The target was a bacterial NUDIX domain-containing protein, possibly a single domain of a longer chain. The site combined an aromatic loop surface with neighbouring strands and charged residues, and the binder was a 114-residue nanobody, numbered sequentially along its chain. All structures and binding changes were predicted by computer, and none was measured.

Target sequence: MKKLSAGIVLYRMDDPAPVSGSPLRVLLVHPGGPFWAKKDLGAWSIPKGEYAPDQDARAAALRELGEETGLALADADLIPLGEVTQSGGKIVTAWAAEHDFDVDTLVSNTFELAWPKGTPPRTFPEVDRAQWFEPGEARRKVVTAQAAFIDRLIARLRASGHDITDPVVPDTTG

Starting nanobody: QVQLVESGGGLVQAGGSLRLSCAASGSISSFPLAGWYRQAPGKQRELVAAINNHDLLFYADSVKGRFTLSRDNAKNTVYLQMNSLKPEDTAVYYCNVRSGESYWGQGTQVTVSS

The predicted pose of the binder on its target:
């Protein structure tokens, strides 16, 4: 049986739009701890977490956003983005939400680890930073399977009338 | 509470291979750290390989290129494929998962003869 995870692609539209590129920004989070501190490309993720099969995935996505970032969202207009399958068989279901977030206010759970070898245990955050990315960079930063959520968000925003230029997801409305 | 059971250890000649398995009694995919440690006689326990809840991997320098950690979330199992084994790899190997709490298996002996 595959494991279930749910998450939020938090996005915003910068104003004024940048001179070149997209006004769309997506929020990604970076794993904490000493082993991944220097890992960057492919190391970021949407805020997400595991939920039990008898739990509502949409509610779990909102809960996990709060647990991983400290941001509590009301059950607002969410854009369903469907599922992806990550390595090891984990299914991630995501929704998008438009909301600003001050990355300097990030709050994360912690864990302890004795590292380097022979040193006393230290406390590390599970998420050590959050950052807003434009779509091209977000695709490079995020865990590979999750890049599809960025593509789907762009398609859904264009369908709702947003003018988003993206070389990976061509505008086919013309 | 999670219980961890290791298997797959044994005696192997240098240059050989072993595959260790760690079966968990519950979900381990949400833990920020899961992996394998080892302890040789007279030495401190050391990290061998780790995977986080975003599926990123870490390997100790002494095992890079020879050992491969993988996880089957459907089976709640973590594997360690050990190739090109050296006598220096001889140790008791322990599976571990951690968050606010740490859970350990009982260990499996790996002995590499020259």
């Amino acid at each position: 049986m595959k494991k279930l995870s749910a998450g939020i692609v938090l996005y915003r539209m910068d104003d004024p739009a940048p001179v070149s590129g997209s006004p769309l920004r997506v929020l990604l989070v970076h794993p904490g701890g000493p082993f991944w501190a220097k890992k960057d490309l492919g190391a970021w993720s949407i805020p997400k977490g595991e939920y039990a099969p008898d739990q509502d995935a949409r509610a779990a996505a909102l809960r996990e956003l709060g647990e991983e970032t400290g941001l509590a969202l009301a059950d607002a207009d969410l854009i369903p983005l469907g599922e992806v399958t990550q390595s090891g068989g984990k299914i991630v279901t995501a929704w998008a939400a438009e909301h600003d977030f001050d990355v300097d206010t990030l709050v994360s759970n912690t864990f302890e680890l004795a590292w380097p070898k022979g040193t006393p245990p230290r406390t590390f955050p599970e998420v050590d930073r959050a950052q807003w990315f434009e779509p091209g960079e977000a695709r490079r930063k995020v865990v590979t399977a999750q890049a599809a959520f960025i593509d789907r968000l762009i398609a859904r925003l264009r369908a709702s009338g947003h003018d988003i230029t993206d070389p990976v997801v061509p505008d086919t409305t013309g | 509470q999670v219980q961890l059971v290791e298997s797959g250890g044994g005696l192997v000649q240098a240059g050989g291979s072993l595959r260790l398995s760690c079966a968990a009694s519950g979900s381990i995919s949400s833990f920020p750290l899961a992996g394998w440690y080892r302890q040789a006689p007279g030495k401190q326990r050391e990290l061998v390989a780790a995977i986080n809840n975003h599926d990123l991997l870490f390997y100790a320098d002494s095992v890079k290129g020879r050992f491969t950690l993988s996880r089957d979330n459907a089976k709640n199992t973590v594997y360690l494929q050990m190739n090109s084994l050296k006598p220096e790899d001889t140790a008791v190997y322990y599976c571990n998962v951690r968050s606010g709490e740490s859970y350990w298996g009982q260990g499996t002996q790996v002995t590499v003869s020259s």

In the starting model, the binder's CDR2 lay against target Pro31, Phe35 and Trp36. CDR1 reached target Glu50, Phe111 and Glu126, CDR3 met Glu112 and Leu113, and the framework touched Trp115 and the N-terminus.

## Mutant 1: N52L

Grafting N52L onto the starting design greatly loosened its predicted grip on the target. Binder Asn52, in CDR2, had rested against target Trp36, whereas the leucine variant could not be placed reliably. Although leucine often suits an aromatic neighbour, this position may need asparagine's smaller size or polar amide. The starting sequence remained the working design.

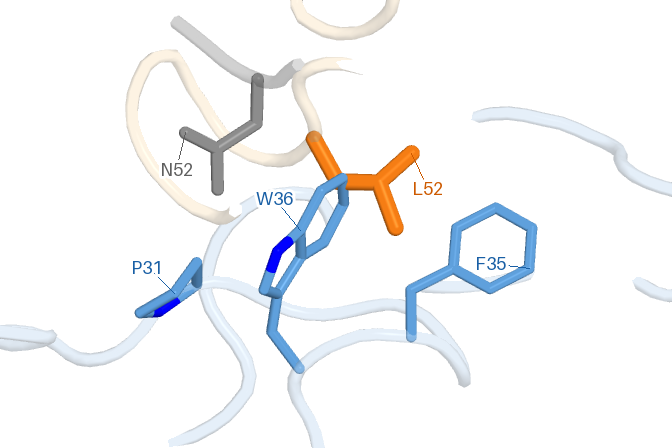
N52L near target Pro31, Phe35 and Trp36, with the old side chain gray, the new one orange and target residues blue. Dashes in these pictures mark polar contacts in a single prediction; the description keeps to bonds found in a majority of the models.

## Mutant 2: N53R

The substitution N53R improved predicted binding. Binder Asn53, also in CDR2, had only grazed target Lys48, Lys90 and Glu126. The longer, positively charged arginine lay against Glu126 and formed a salt bridge with it, which probably outweighed a lost contact between binder Leu33 and target Phe35. This mutant became the working design.

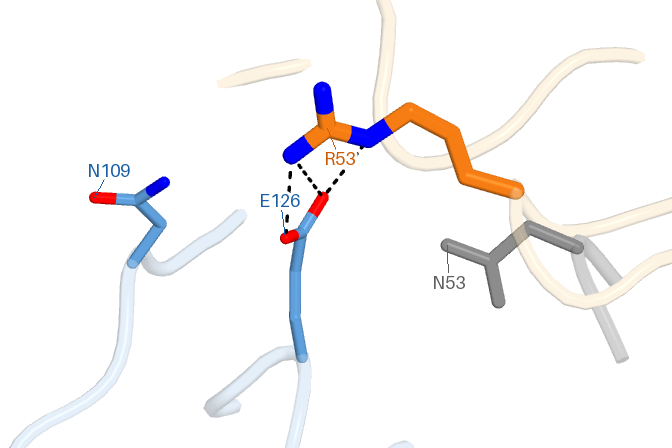
N53R with target Asn109 and Glu126.

## Mutant 3: F58Y+R98W

The F58Y+R98W variant was predicted to bind far less tightly than the working design. Binder Phe58 in CDR2 had contacted target Phe35 and Trp115, while Arg98 in CDR3 had hydrogen-bonded to the backbone of target Glu112 and leaned on Leu113. No dependable binding mode emerged, and this mutant alone could not show which substitution was responsible. The pair was discarded.

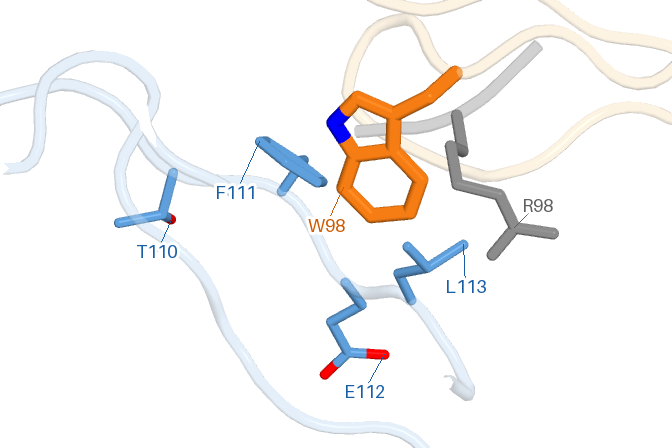
R98W with target Thr110, Phe111, Glu112 and Leu113.

## Mutant 4: F58Y

With F58Y alone, the modelled interface bound better. Binder Tyr58 kept the contacts with target Phe35 and Trp115, and its added hydroxyl had no evident partner, so the contacts did not explain the gain. The result did implicate R98W in the preceding loss. F58Y was carried forward.

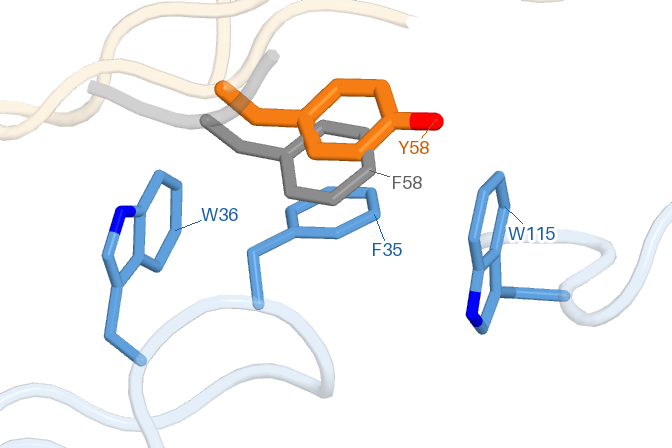
F58Y with target Phe35, Trp36 and Trp115.

## Mutant 5: R98Q

With R98Q included, the binder was expected to underperform the working design by a wide margin, and its position on the target became uncertain. Glutamine can donate hydrogen bonds, but it is shorter than arginine and uncharged. It may have been unable both to reach the backbone of target Glu112 and to cover Leu113. Binder Arg98 was retained.

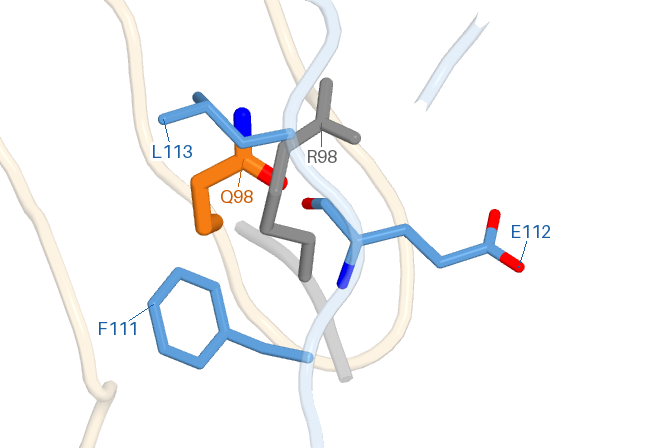
R98Q with target Phe111, Glu112 and Leu113.

## Mutant 6: P32N

Introducing P32N sharply weakened the computed hold on the target. Binder Pro32 in CDR1 had sat against target Phe111 and Glu126, and the variant gave no trustworthy complex. A polar amide may be a poor replacement for a compact nonpolar group beside the Phe111 ring. The substitution was dropped.

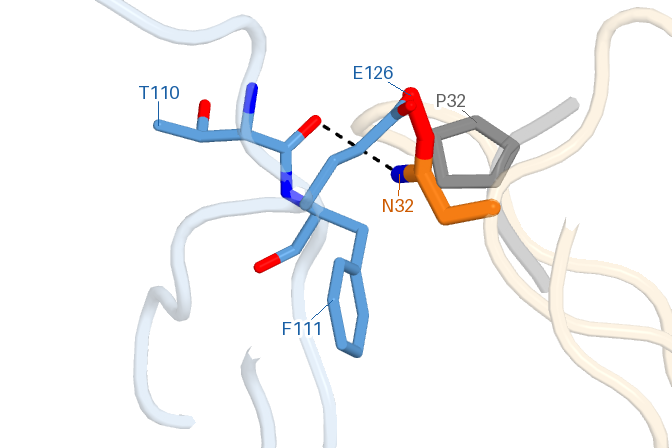
P32N with target Thr110, Phe111 and Glu126.

## Mutant 7: Y58V

The substitution Y58V brought a steep decline in predicted binding and left the binding mode unresolved. Valine is hydrophobic but short and branched, and it probably could not span target Phe35 and Trp115 as either aromatic ring had done. Binder Tyr58 stayed.

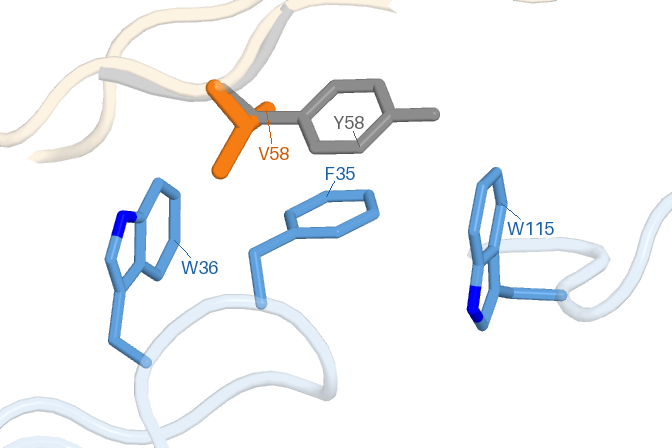
Y58V with target Phe35, Trp36 and Trp115.

## Mutant 8: R53D

The R53D complex was computed to be much weaker than that of the working design, with no reliable placement of the binder. Aspartate could not reproduce the salt bridge to target Glu126. It would also bring negative charge toward an acidic patch that included Glu64, Glu67 and Glu68, making repulsion a likely cause. Binder Arg53 was kept.

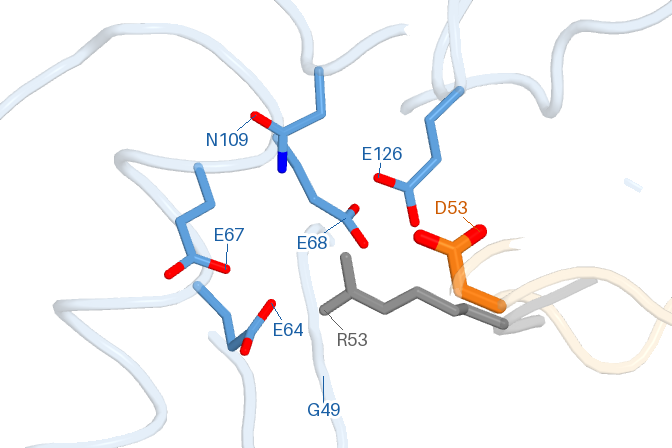
R53D with target Glu64, Glu67, Glu68, Asn109 and Glu126.

## Mutant 9: P32R+Y58G

For P32R+Y58G, the predicted interface bound far worse. Binder Arg32 formed salt bridges with target Glu67 and Glu126 but gave up proline's contact with Phe111. Gly58, lacking a side chain, lost Trp115 and only brushed target Phe35, Trp36 and Lys39.

The binder also shifted. Its Phe31, Gln44 and Glu46 gained contacts with target Glu50, Gly118 and Lys117, respectively, while its Leu33 left target Leu113, and its Arg71 and Asn73 lost hydrogen bonds to target Lys3 and Glu50. The new salt bridges apparently did not compensate, although the effects of the substitutions could not be separated. Neither was adopted.

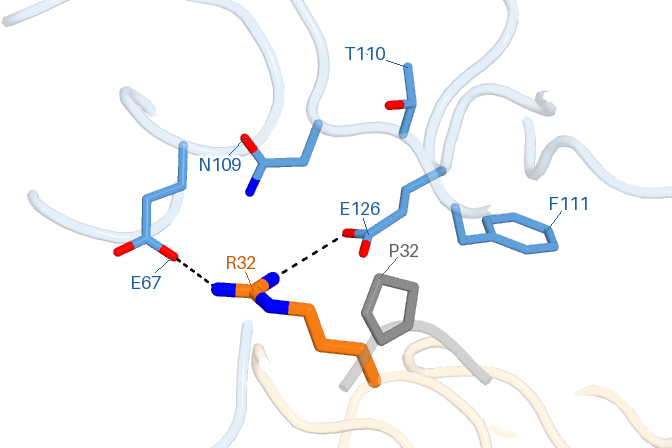
P32R with target Glu67, Asn109, Thr110, Phe111 and Glu126.

## Mutant 10: R98L

The binder carrying R98L was predicted to fall well short of the working design and had no well-defined position on the target. Leucine might pack against target Leu113, but its side chain cannot hydrogen-bond to the Glu112 backbone. Together with the tryptophan and glutamine variants, this suggested a need for arginine's combination of reach and a charged hydrogen-bond donor. Binder Arg98 again remained.

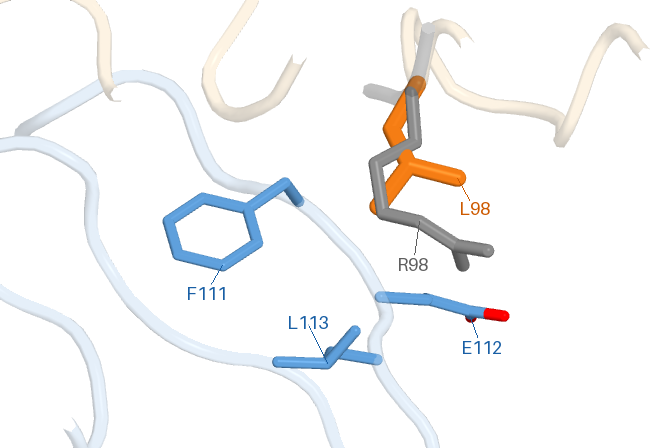
R98L with target Phe111, Glu112 and Leu113.

## Mutant 11: N52G+Y58N

Adding N52G+Y58N greatly reduced the modelled grip, and no credible complex was obtained. The substitutions removed the binder side chain that met target Trp36 and replaced the ring against Phe35 and Trp115 with a small amide. Either could have undermined packing on this aromatic surface. The working design was unchanged.

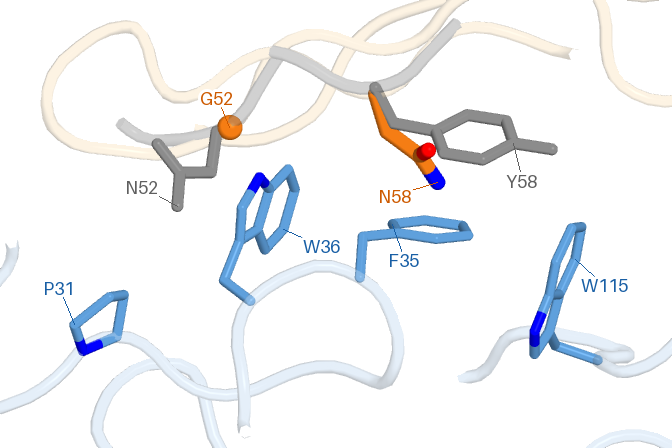
N52G+Y58N with target Pro31, Phe35, Trp36 and Trp115.

## Mutant 12: L56A

The substitution L56A caused a large drop in predicted binding. Binder Leu56 in CDR2 had nestled against target Pro31 and Trp36, whereas the alanine variant could not be positioned with confidence. A methyl group was probably too small to cover that nonpolar surface, and leucine was retained.

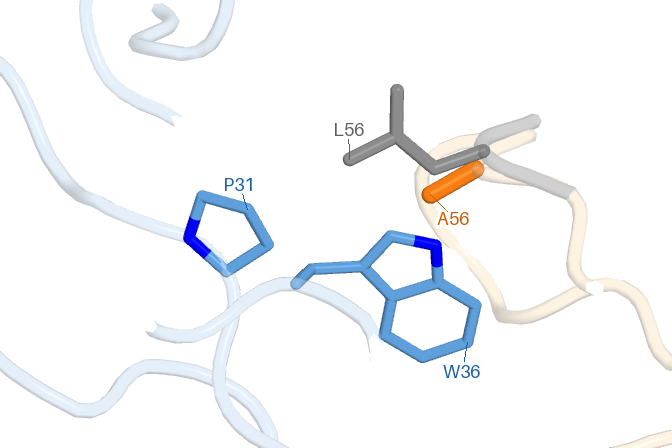
L56A with target Pro31 and Trp36.

## Mutant 13: L33Y+G100A

The L33Y+G100A variant was expected to bind much less tightly, and its binding mode was uncertain. Binder Leu33 in CDR1 had fitted among target Trp36, Phe111 and Leu113, while Gly100 in CDR3 had scarcely reached Thr110, Phe111 and Glu112. Tyrosine may have crowded the hydrophobic cluster, but an effect of alanine on the loop could not be excluded. Both were set aside.

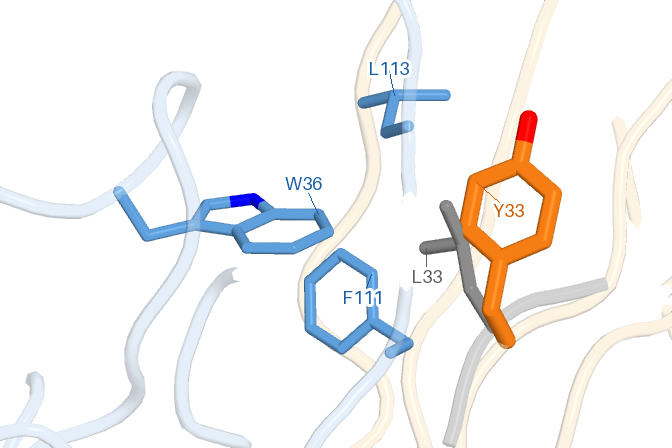
L33Y with target Trp36, Phe111 and Leu113.

## Mutant 14: P32A+G100K

For P32A+G100K, the computed interface bound better. Binder Ala32 preserved the contacts with target Phe111 and Glu126, consistent with a preference for a small nonpolar residue. Lys100, like glycine, made only marginal contact with target Thr110, Phe111 and Glu112. The contacts thus did not account for the gain, and neither substitution could be credited alone. Both entered the working design.

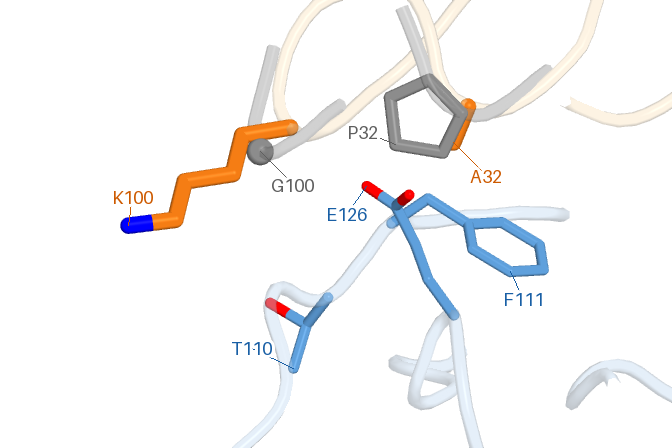
P32A+G100K with target Thr110, Phe111 and Glu126.

## Mutant 15: H54F+S99R

With H54F+S99R, the binder was predicted to outbind the working design. Binder His54 in CDR2, which had met target Ser45 at the start, was by then hydrogen-bonded to Glu68. Phenylalanine exchanged that bond for broad packing against target Val29, His30, Pro31, Ser45 and Val127.

In CDR3, binder Arg99 kept serine's backbone-to-backbone hydrogen bond with target Glu112, and added contact with Asn109 and a salt bridge to Glu126. Binder Arg53 also gained a salt bridge to target Glu64, and binder Ala74 touched target Met1. Both nonpolar packing and charge pairing plausibly helped, but their shares were unknown. The pair was kept.

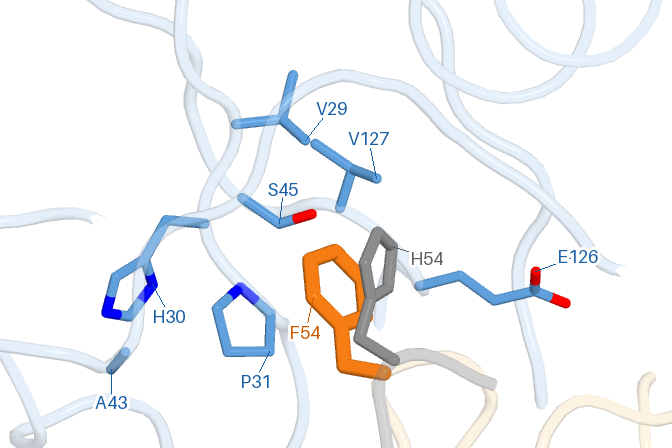
H54F with target Val29, His30, Pro31, Ala43, Ser45, Glu126 and Val127.

## Overall design and target preferences

The best design carried P32A+N53R+H54F+F58Y+S99R+G100K. Its interface was modelled with confidence, and it was predicted to bind far better than the starting nanobody.

Final nanobody: QVQLVESGGGLVQAGGSLRLSCAASGSISSFALAGWYRQAPGKQRELVAAINRFDLLYYADSVKGRFTLSRDNAKNTVYLQMNSLKPEDTAVYYCNVRRKESYWGQGTQVTVSS

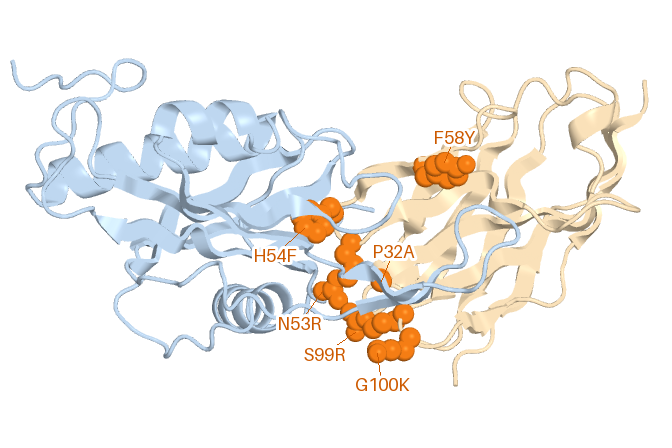
The final complex, with the target pale blue, the binder pale orange and side chains that differ from the start as orange spheres.

The predictions favored close packing on the target's aromatic surface. This meant an aromatic ring at binder position 58, preferably tyrosine, against target Phe35 and Trp115, with binder Leu56 and Asn52 against Trp36. Binder Leu33 and a compact nonpolar residue at 32 covered target Phe111, and binder Phe54 suited the patch around target Val29 and Val127, although it was tested only alongside S99R.

They also favored positive charge facing target Glu64 and Glu126, supplied by binder Arg53 and, in the final design, Arg99. Binder Arg98, which engaged the target Glu112 backbone and Leu113, tolerated none of the replacements tried.

The models argued against an acidic residue at binder position 53, smaller side chains at 56 or 58, leucine at 52 and asparagine at 32. Added salt bridges were not favored when they came with lost aromatic packing.